The starting design was a 64-residue minibinder that laid two helices against ribosomal RNA large subunit methyltransferase H from Alphaproteobacteria.

Target sequence: MRLVVAAIGRAKNAPEAALVDDYAARIRAAGRAVGFSDFAIIESEAPKGLDGPARRTRESALLAAAIPDRARRIVLDERGKPLASADFAALLGRWRDQGAPAAAFLIGGADGHDPSLREKADLVLSFGPATWPHMLVRAMLCEQIYRAMTILSGHPYHRG

Starting binder sequence: DDDDDDDDDEEFRRLLALLRSLIRSLGKAFGEAVAAGDEEAMRWIADRFERFLEFVYDRLRRLL

Predicted structure:
């Protein structure tokens, strides 16, 4: 199963970029052994000069365009459900075993997601009640995906 | 060679910027969790902070 993170905004100059790159490399190295063939991060950015609802609509279209065909869709949103790391790993394992071709994680911009993206999601996921900087959300997601790979392989990275 | 030194200095500054960002963001979230009495959130935040600090430490140790 392929893993794709589609995100609004470029990480190039963000301090969190180093975390994202490190966990992305760990996911690629660990994922193949547990049935995850590839991991990619696709960055998109709406044209400057768009505002409010128009920007959100364009950002949602850019995210949707990055979704592989027949992918399972996970939308990151504070309105979503929190999952324990073991339950998240079990979900990815179940989708892999069911023959899903990909799972796509969608991280919106500052104004959040268009409601249509949440309505079409297989899961709307939250990292708890805190409001996080968007680049830190990307780093946290990559850490959680890597943690899921370690749970599925039995590596001692996860402590409970 | 001079490019290697400039890269190390720039990496050091980026790692310090990351550390400051983590302290600010995770510290704020932790304070909110304490105010709410949310013990589960406090544990989740602490675990993320520990893992991200291990990364910063490992990179800084290689530079120094």
């Amino acid at each position: 199963m392929r893993l794709v993170v589609a995100a609004i905004g470029r990480a190039k100059n963000a301090p969190e970029a180093a975390l994202v790159d490190d966990y992305a490399a760990r996911i690629r190295a660990a994922g193949r052994a547990v049935g995850f063939s590839d991991f990619a991060i696709i960055e998109s950015e709406a044209p400057k000069g768009l505002d409010g609802p128009a920007r959100r609509t364009r950002e949602s279209a850019l995210l949707a365009a990055a979704i592989p065909d027949r992918a399972r869709r996970i939308v990151l949103d504070e309105r979503g459900k929190p999952l324990a790391s073991a339950d998240f790993a079990a979900l990815l394992g179940r989708w892999r075993d069911q023959g899903a071709p990909a799972a796509a994680f969608l991280i919106g911009g500052a104004d959040g997601h268009d409601p249509s993206l949440r309505e079409k999601a297989d899961l709307v996921l939250s990292f708890g009640p805190a409001t996080w900087p968007h680049m830190l959300v990307r780093a946290m997601l990559c850490e959680q995906i890597y943690r899921a790979m370690t749970i599925l392989s039995g590596h001692p990275y996860h402590r409970g | 060679d001079d490019d290697d030194d400039d890269d190390d200095d720039e990496e050091f500054r980026r790692l310090l910027a990351l550390l400051r960002s983590l302290i600010r963001s995770l510290g704020k979230a932790f304070g909110e969790a304490v105010a709410a009495g949310d013990e589960e959130a406090m544990r989740w935040i602490a675990d993320r902070f520990e893992r991200f600090l291990e990364f910063v430490y490992d990179r800084l140790r290689r530079l120094l």

All structures and changes in binding described here were computed, not measured. The binder's first helix ran past the target's Pro15, Glu16, Trp132 and Pro133. Its second helix set Trp44, Phe52 and Phe55 against largely hydrophobic surface and formed salt bridges with the target's Asp22, Glu143, Arg147 and Arg159. Each variant was made from the running best, initially this design, and its replacements were carried forward only if it took over that role.

## Variant 1: positions 25 and 55

Ser25, beside the target's Pro133, became Ala, and Phe55, resting on the target's Ala18, Leu19 and Asp22, became Tyr. The predicted call was no real difference. Ala25 still met Pro133, and Tyr55 kept Leu19 and Asp22, though the binder's Arg59 lost its salt bridge to Asp22. Similar shapes probably made both replacements tolerable.

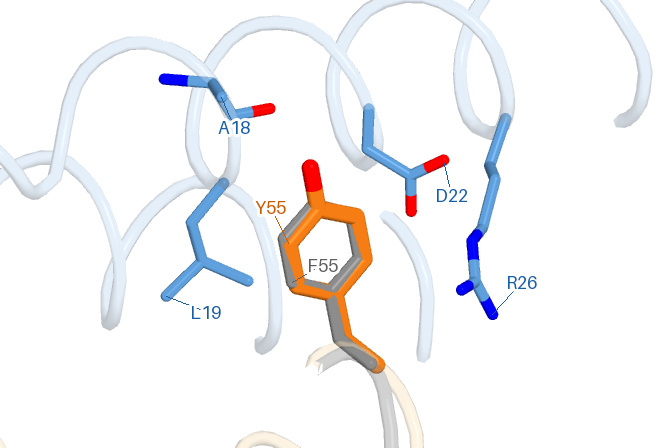
Phe55 to Tyr near the target's Ala18, Leu19 and Asp22, with the old side chain gray, the new one orange and target residues blue. Here and below, any dashes link polar atoms that lie close in one sampled model; the text goes by what most predictions agree on, which may be fewer bonds.

## Variant 2: positions 38 and 51

Asp38, in a loop with no lasting target contact, became Leu. Arg51, which lay against the target's Tyr157 and hydrogen-bonded to its backbone, became Phe. Predicted binding afterward was far weaker. Phe51 leaned on the target's Arg147 and Tyr157 but could not supply that bond, and the binder's Asp47 lost its salt bridge. Those losses may explain the drop, since Leu38 stayed clear of the target.

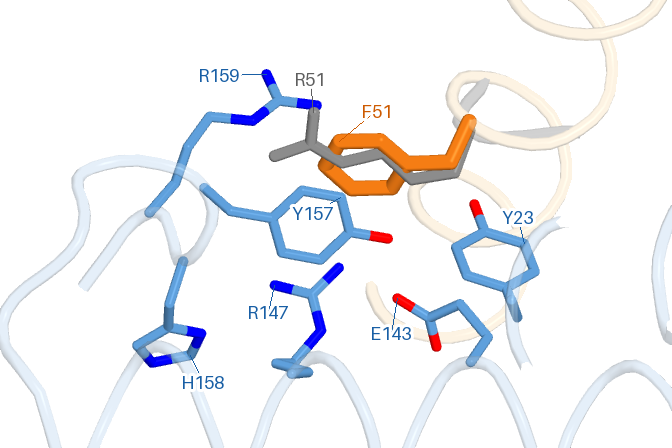
Arg51 to Phe near the target's Arg147 and Tyr157.

## Variant 3: positions 25 and 52

Ser25, next to the target's Pro133, became Met. Phe52, nestled among the target's Leu19, Tyr23, Leu136, Met140 and Glu143, became Ile. The modeling suggested much looser binding and could not place the binder reliably, leaving the new contacts unknown. Branched Ile may have filled the ring's space poorly, or Met may have crowded Pro133.

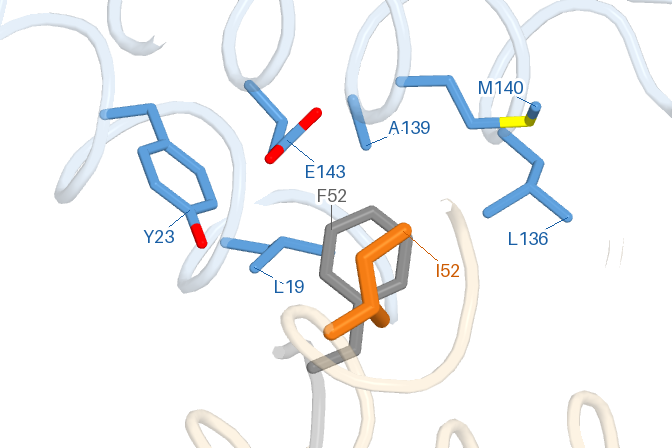
Phe52 to Ile among the target's Leu19, Tyr23, Leu136 and Met140.

## Variant 4: positions 47 and 50

Asp47 became Ser and Glu50 became Arg, replacing the salt-bridge partners of the target's Arg147 and Arg159, respectively. Carrying both, the binder was predicted to bind more strongly, and it became the running best. Ser47 hydrogen-bonded to Arg147 and the backbone of the target's Gly160, while Arg50 lay against Gly160. That residue ends the target sequence, so its carboxylate may have favored a less acidic neighborhood.

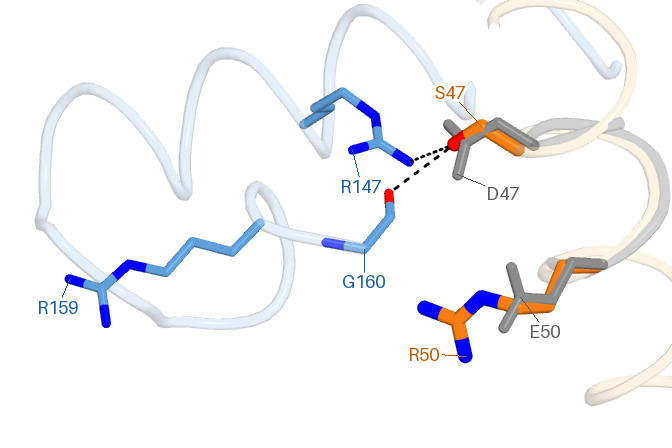
Asp47 to Ser and Glu50 to Arg near the target's Arg147, Arg159 and Gly160.

## Variant 5: positions 26 and 47

Leu26, against the target's Trp132, became Phe. Ser47, bonded to the target's Arg147 and Gly160, returned to Asp. With these introduced, binding was expected to stay about the same. Phe26 also reached the target's Leu136, Asp47 restored its salt bridge, and the binder's Arg50 hydrogen-bonded to the Gly160 backbone. Either Ser or Asp seemed workable at 47, unless Phe26 masked a cost.

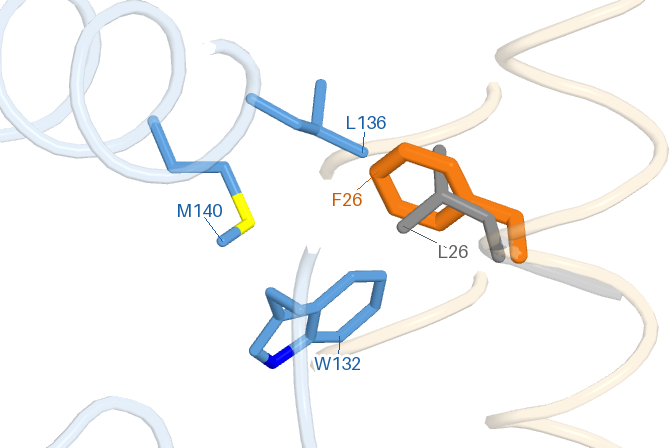
Leu26 to Phe near the target's Trp132 and Leu136.

## Variant 6: positions 32 and 48

Glu32, grazing the target's Ala130, became Gln. So did Arg48, which formed a salt bridge with the target's Glu143 but sat near its positive Arg147. The computed verdict was little change. Gln32 remained peripheral, while Gln48 hydrogen-bonded to Glu143 and touched the target's Met140. Relief from repulsion may have offset the lost salt bridge.

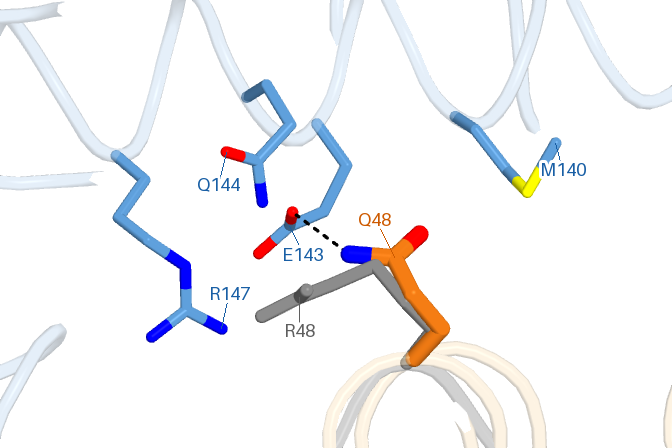
Arg48 to Gln near the target's Met140, Glu143 and Arg147.

## Variant 7: positions 6 and 33

Asp6 became Glu and Ala33 became Ser, at sites with no consistent target contact. Modeled binding afterward was essentially the same. Neither new side chain engaged the target, as one might expect for mild replacements outside the interface.

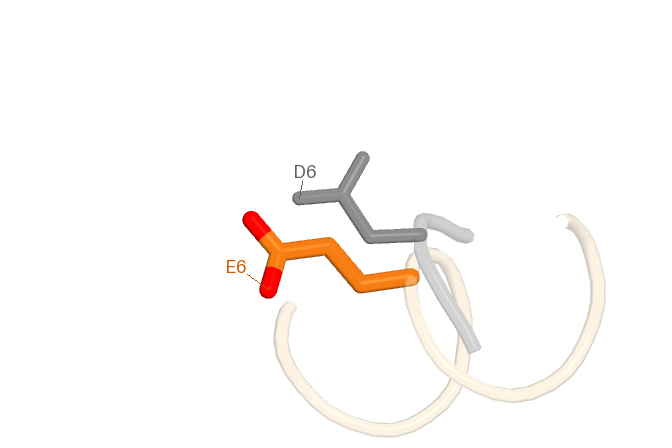
Asp6 to Glu, with no target residue close enough to draw.

## Variant 8: positions 44 and 51

Trp44, covering the target's Phe127 and Met140, became Ile. Arg51, bonded to the backbone of the target's Tyr157, became Met. The modeled complex pointed to a far looser hold. Ile44 lost touch with the target, Met51 left Tyr157 for the target's Glu143, and the binder's Arg48 gave up its salt bridge and moved toward Phe127. Either replacement could have done the damage.

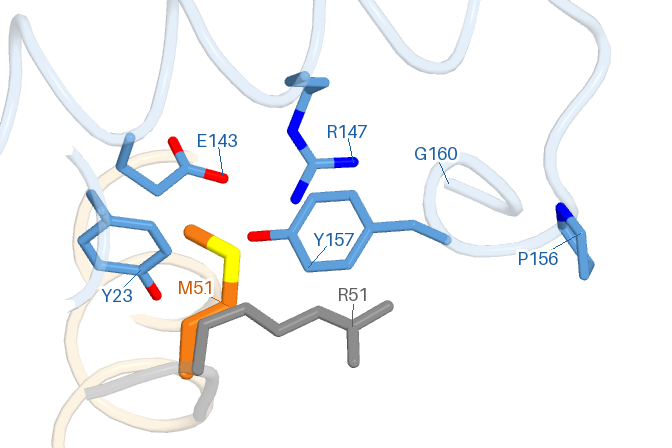
Arg51 to Met near the target's Glu143, Arg147 and Tyr157.

## Variant 9: positions 18 and 29

Leu18, against the target's Pro15, Glu16 and Leu19, became Val. Ala29, against the target's Trp132, became Gly. With these, the binder formed a weaker predicted interaction than the running best. Val18 no longer reached Glu16, and Gly29 only brushed the target's Ala130 and Trp132. Both likely thinned the packing, and both residues also favor helices less than those they replaced.

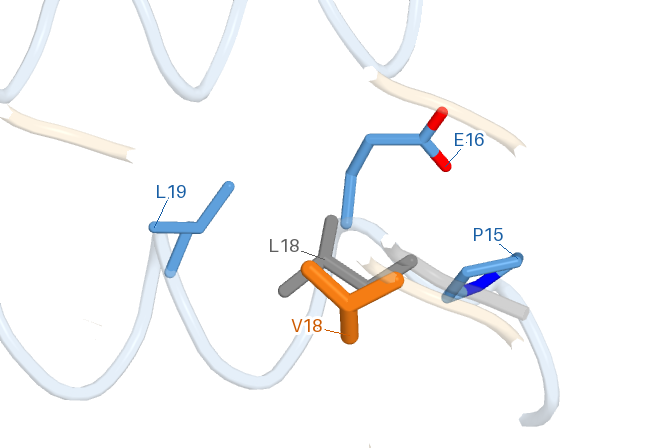
Leu18 to Val near the target's Pro15, Glu16 and Leu19.

## Variant 10: positions 29 and 44

Ala29, beside the target's Trp132, became Tyr, and Trp44, over the target's Phe127 and Met140, became Val. Introducing them was predicted to weaken binding sharply. Tyr29 spread along the target from Ala130 to Pro133 and hydrogen-bonded to the Thr131 backbone, but the binder's Ser25 and Leu26 lost their contacts, and Val44 made none that lasted. Tyr may have pried its helix away, while Val was probably too short.

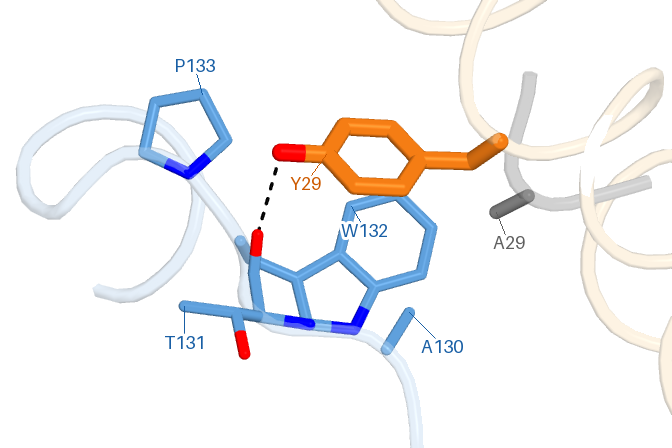
Ala29 to Tyr near the target's Ala130, Thr131, Trp132 and Pro133.

## Variant 11: positions 26 and 50

Leu26, on the target's Trp132, became Ile, and Arg50, on the target's Gly160, became Tyr. The predicted call was worse. Ile26 only skimmed Trp132, Tyr50 found no stable partner, and the binder's Ser47 lost its bond to Gly160. Poorer reach at 26 and lost positive charge at 50 were both plausible causes.

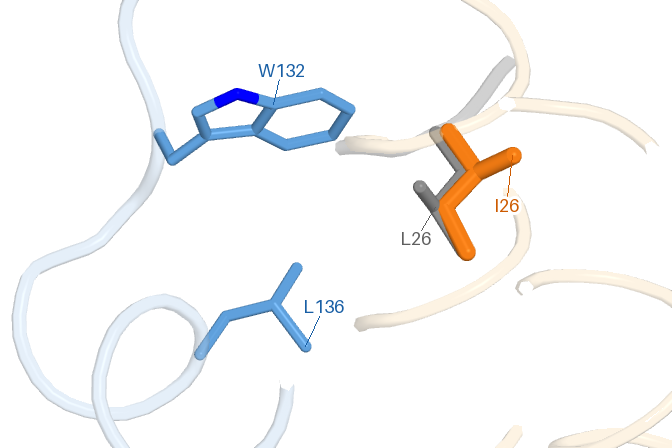
Leu26 to Ile near the target's Trp132 and Leu136.

## Variant 12: positions 22 and 52

Leu22, in light contact with the target's Leu19 and Leu136, became Met. Phe52, seated in the patch around the target's Tyr23, Leu136 and Met140, became His. Computed binding afterward was far weaker, and the binder's position was too uncertain to read contacts. A smaller, polar ring probably suited this greasy patch badly, though Met22 could have contributed.

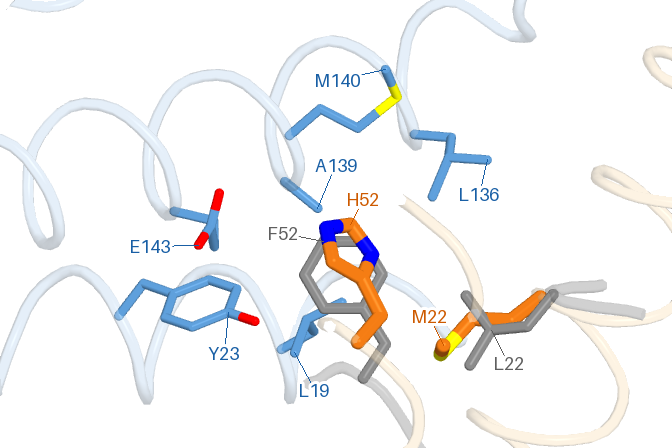
Phe52 to His and Leu22 to Met near the target's Leu19, Tyr23, Leu136 and Met140.

## Variant 13: positions 26 and 55

Leu26, touching the target's Trp132, became Trp. Phe55, over the target's Ala18, Leu19 and Asp22, became Leu. The model indicated that binding loosened greatly. Trp26 held no contact with the target, perhaps being too bulky to fit. Leu55 lost Ala18, but so had Tyr55 without apparent cost, so any harm there more likely came from losing the broad ring.

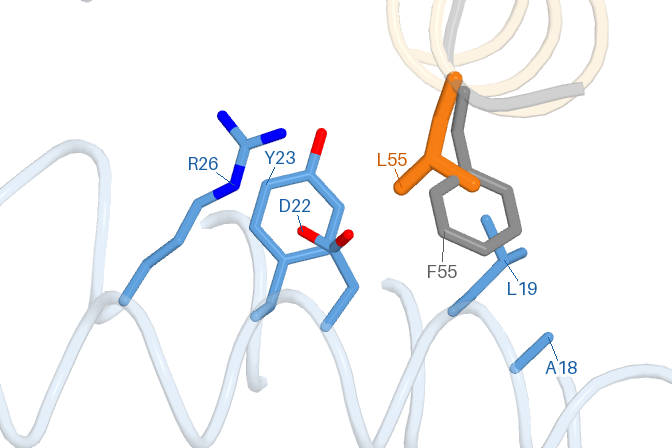
Phe55 to Leu near the target's Ala18, Leu19 and Asp22.

## Variant 14: positions 44 and 48

Trp44, on the target's Phe127 and Met140, became Phe. Arg48, near the target's Glu143 and Arg147, became Gln. Carrying these, the binder had a stronger predicted interaction and became the running best, retaining Ser47 and Arg50. Phe44 kept both contacts and added the target's Gln144, while Gln48 met Met140 and hydrogen-bonded to Glu143. Gln48 had brought no gain in variant 6, so the smaller ring, or the two together, may have fitted better.

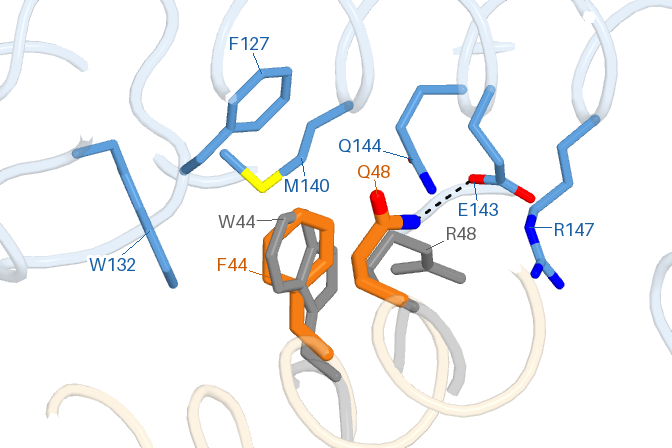
Trp44 to Phe and Arg48 to Gln near the target's Phe127, Met140, Glu143 and Gln144.

## Variant 15: positions 44 and 55

Phe44, against the target's Phe127, Met140 and Gln144, became Leu. Phe55, against the target's Ala18, Leu19 and Asp22, became His. Once these were introduced, binding was expected to weaken greatly. Leu44 shifted to the target's Gly128, Pro129 and Trp132, and the binder's Ser47 lost its bond to the target's Arg147. His55 hydrogen-bonded to the target's Asp22 and Tyr23, which apparently could not compensate for the disturbed packing.

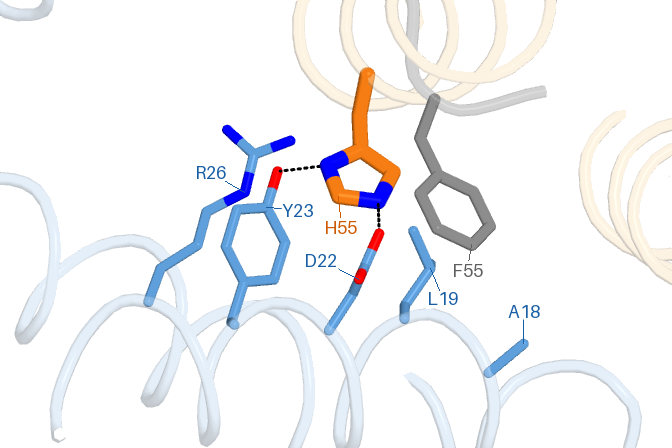
Phe55 to His near the target's Leu19, Asp22 and Tyr23.

## Variant 16: positions 18 and 48

Leu18, beside the target's Pro15, Glu16 and Leu19, became Met. Gln48, contacting the target's Met140 and Glu143, returned to Arg. The computed verdict was far worse. Met18 lost Glu16. Arg48 regained its salt bridge and bonded to the target's Gln144, but left Met140 and again faced the target's Arg147. Repulsion may have mattered, yet Arg48 had been tolerated alongside Trp44, and the contacts did not explain so large a drop.

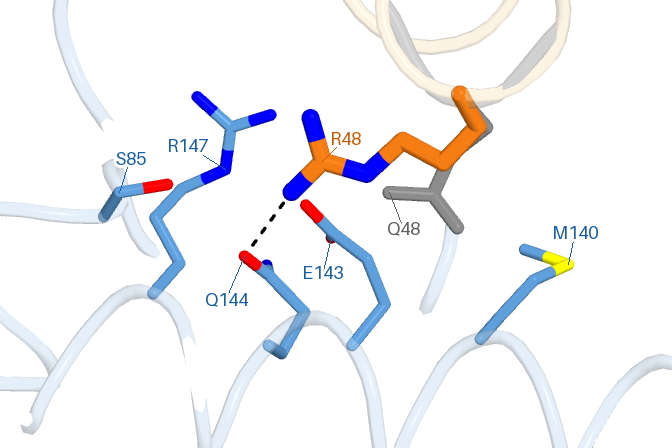
Gln48 to Arg near the target's Glu143, Gln144 and Arg147.

## Variant 17: positions 17 and 26

Ala17, just brushing the target's Pro15, became Val, and Leu26, against the target's Trp132, became Phe. Predicted binding afterward was about the same. Val17 settled on Pro15 and Phe26 again added the target's Leu136, while the binder's Ser25 slipped off the target's Pro133. Small gains and losses may have canceled.

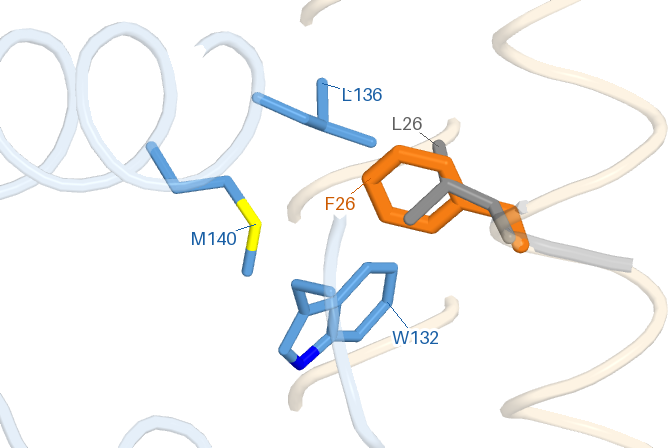
Leu26 to Phe beside the target's Trp132 and Leu136.

## Variant 18: positions 6 and 42

Asp6 became Glu and Met42 became Ile, replacing side chains with no persistent target contact. The modeled complex suggested no appreciable change in binding. The new residues also stayed off the interface, which probably explains their lack of effect.

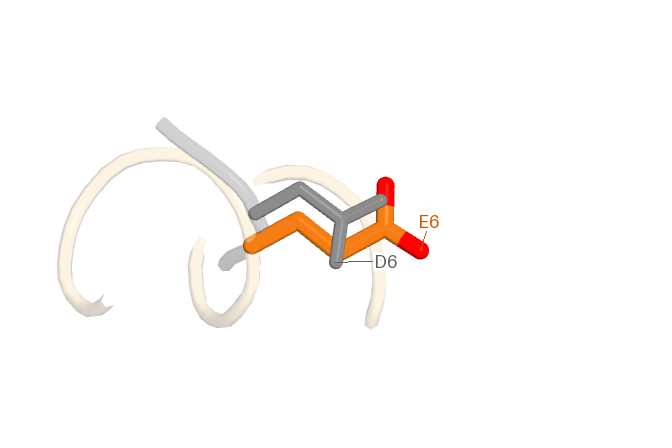
Asp6 to Glu, too far from the target for any of its residues to appear.

## Variant 19: positions 18 and 51

Leu18, on the target's Pro15, Glu16 and Leu19, became Phe. Arg51, holding the target's Tyr157, became Asn. With both, the predicted interaction was far weaker than that of the running best. Phe18 kept the same neighbors, but Asn51 bonded to the target's Glu143 instead of Tyr157. The binder's Phe52 lost the target's Tyr23 and Glu143, and its Ser21 lost a hydrogen bond to Glu16. Asn was probably too short, and Phe18 may have nudged its helix.

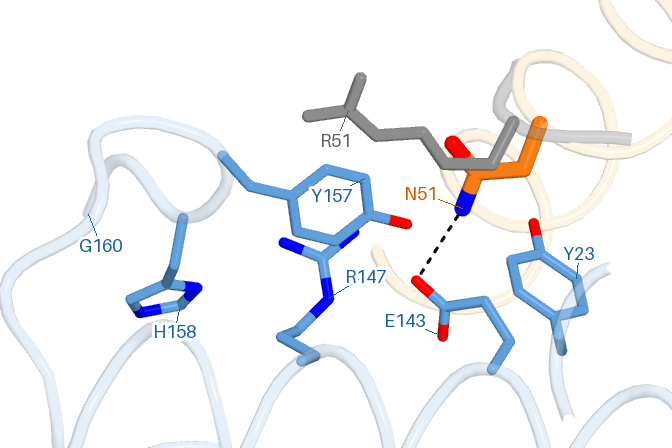
Arg51 to Asn near the target's Glu143, Arg147 and Tyr157.

## The final design

The best design overall was variant 14, carrying Trp44 to Phe, Asp47 to Ser, Arg48 to Gln and Glu50 to Arg. It had a confidently modeled interface and was predicted to bind better than the start.

Final binder sequence: DDDDDDDDDEEFRRLLALLRSLIRSLGKAFGEAVAAGDEEAMRFIASQFRRFLEFVYDRLRRLL

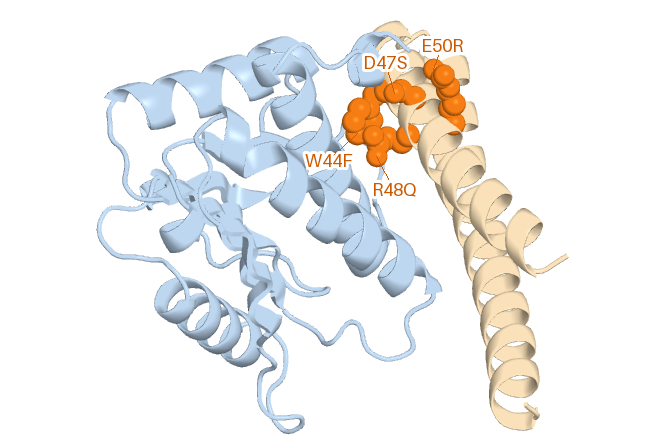
The final complex, with the target pale blue, the binder pale orange and side chains that differ from the start shown as orange spheres.

## What this target wants

Replacements came in pairs, so single-position preferences remain inferences. The predictions favored aromatic side chains along the binder's second helix: Phe52 in the patch around the target's Leu19, Tyr23, Leu136 and Met140, Phe44 (or Trp) over its Phe127 and Met140, and Phe or Tyr at 55 over its Leu19 and Asp22. Every variant with an aliphatic residue or His at these positions fared far worse.

Near the target's C-terminus, they favored Arg51, long enough to reach the Tyr157 backbone and able to donate a hydrogen bond, over Phe, Met or Asn. They also favored Arg50 by the target's Gly160, Ser or Asp at 47 for its Arg147, and, alongside Phe44, neutral Gln48 for its Glu143.

On the binder's first helix, the predictions favored keeping Leu18 by the target's Pro15, a small residue at 25 by its Pro133, and Leu or Phe at 26 with Ala29 against its Trp132. They argued against Ile or Trp at 26, Gly or Tyr at 29, and adding contacts at the expense of existing packing.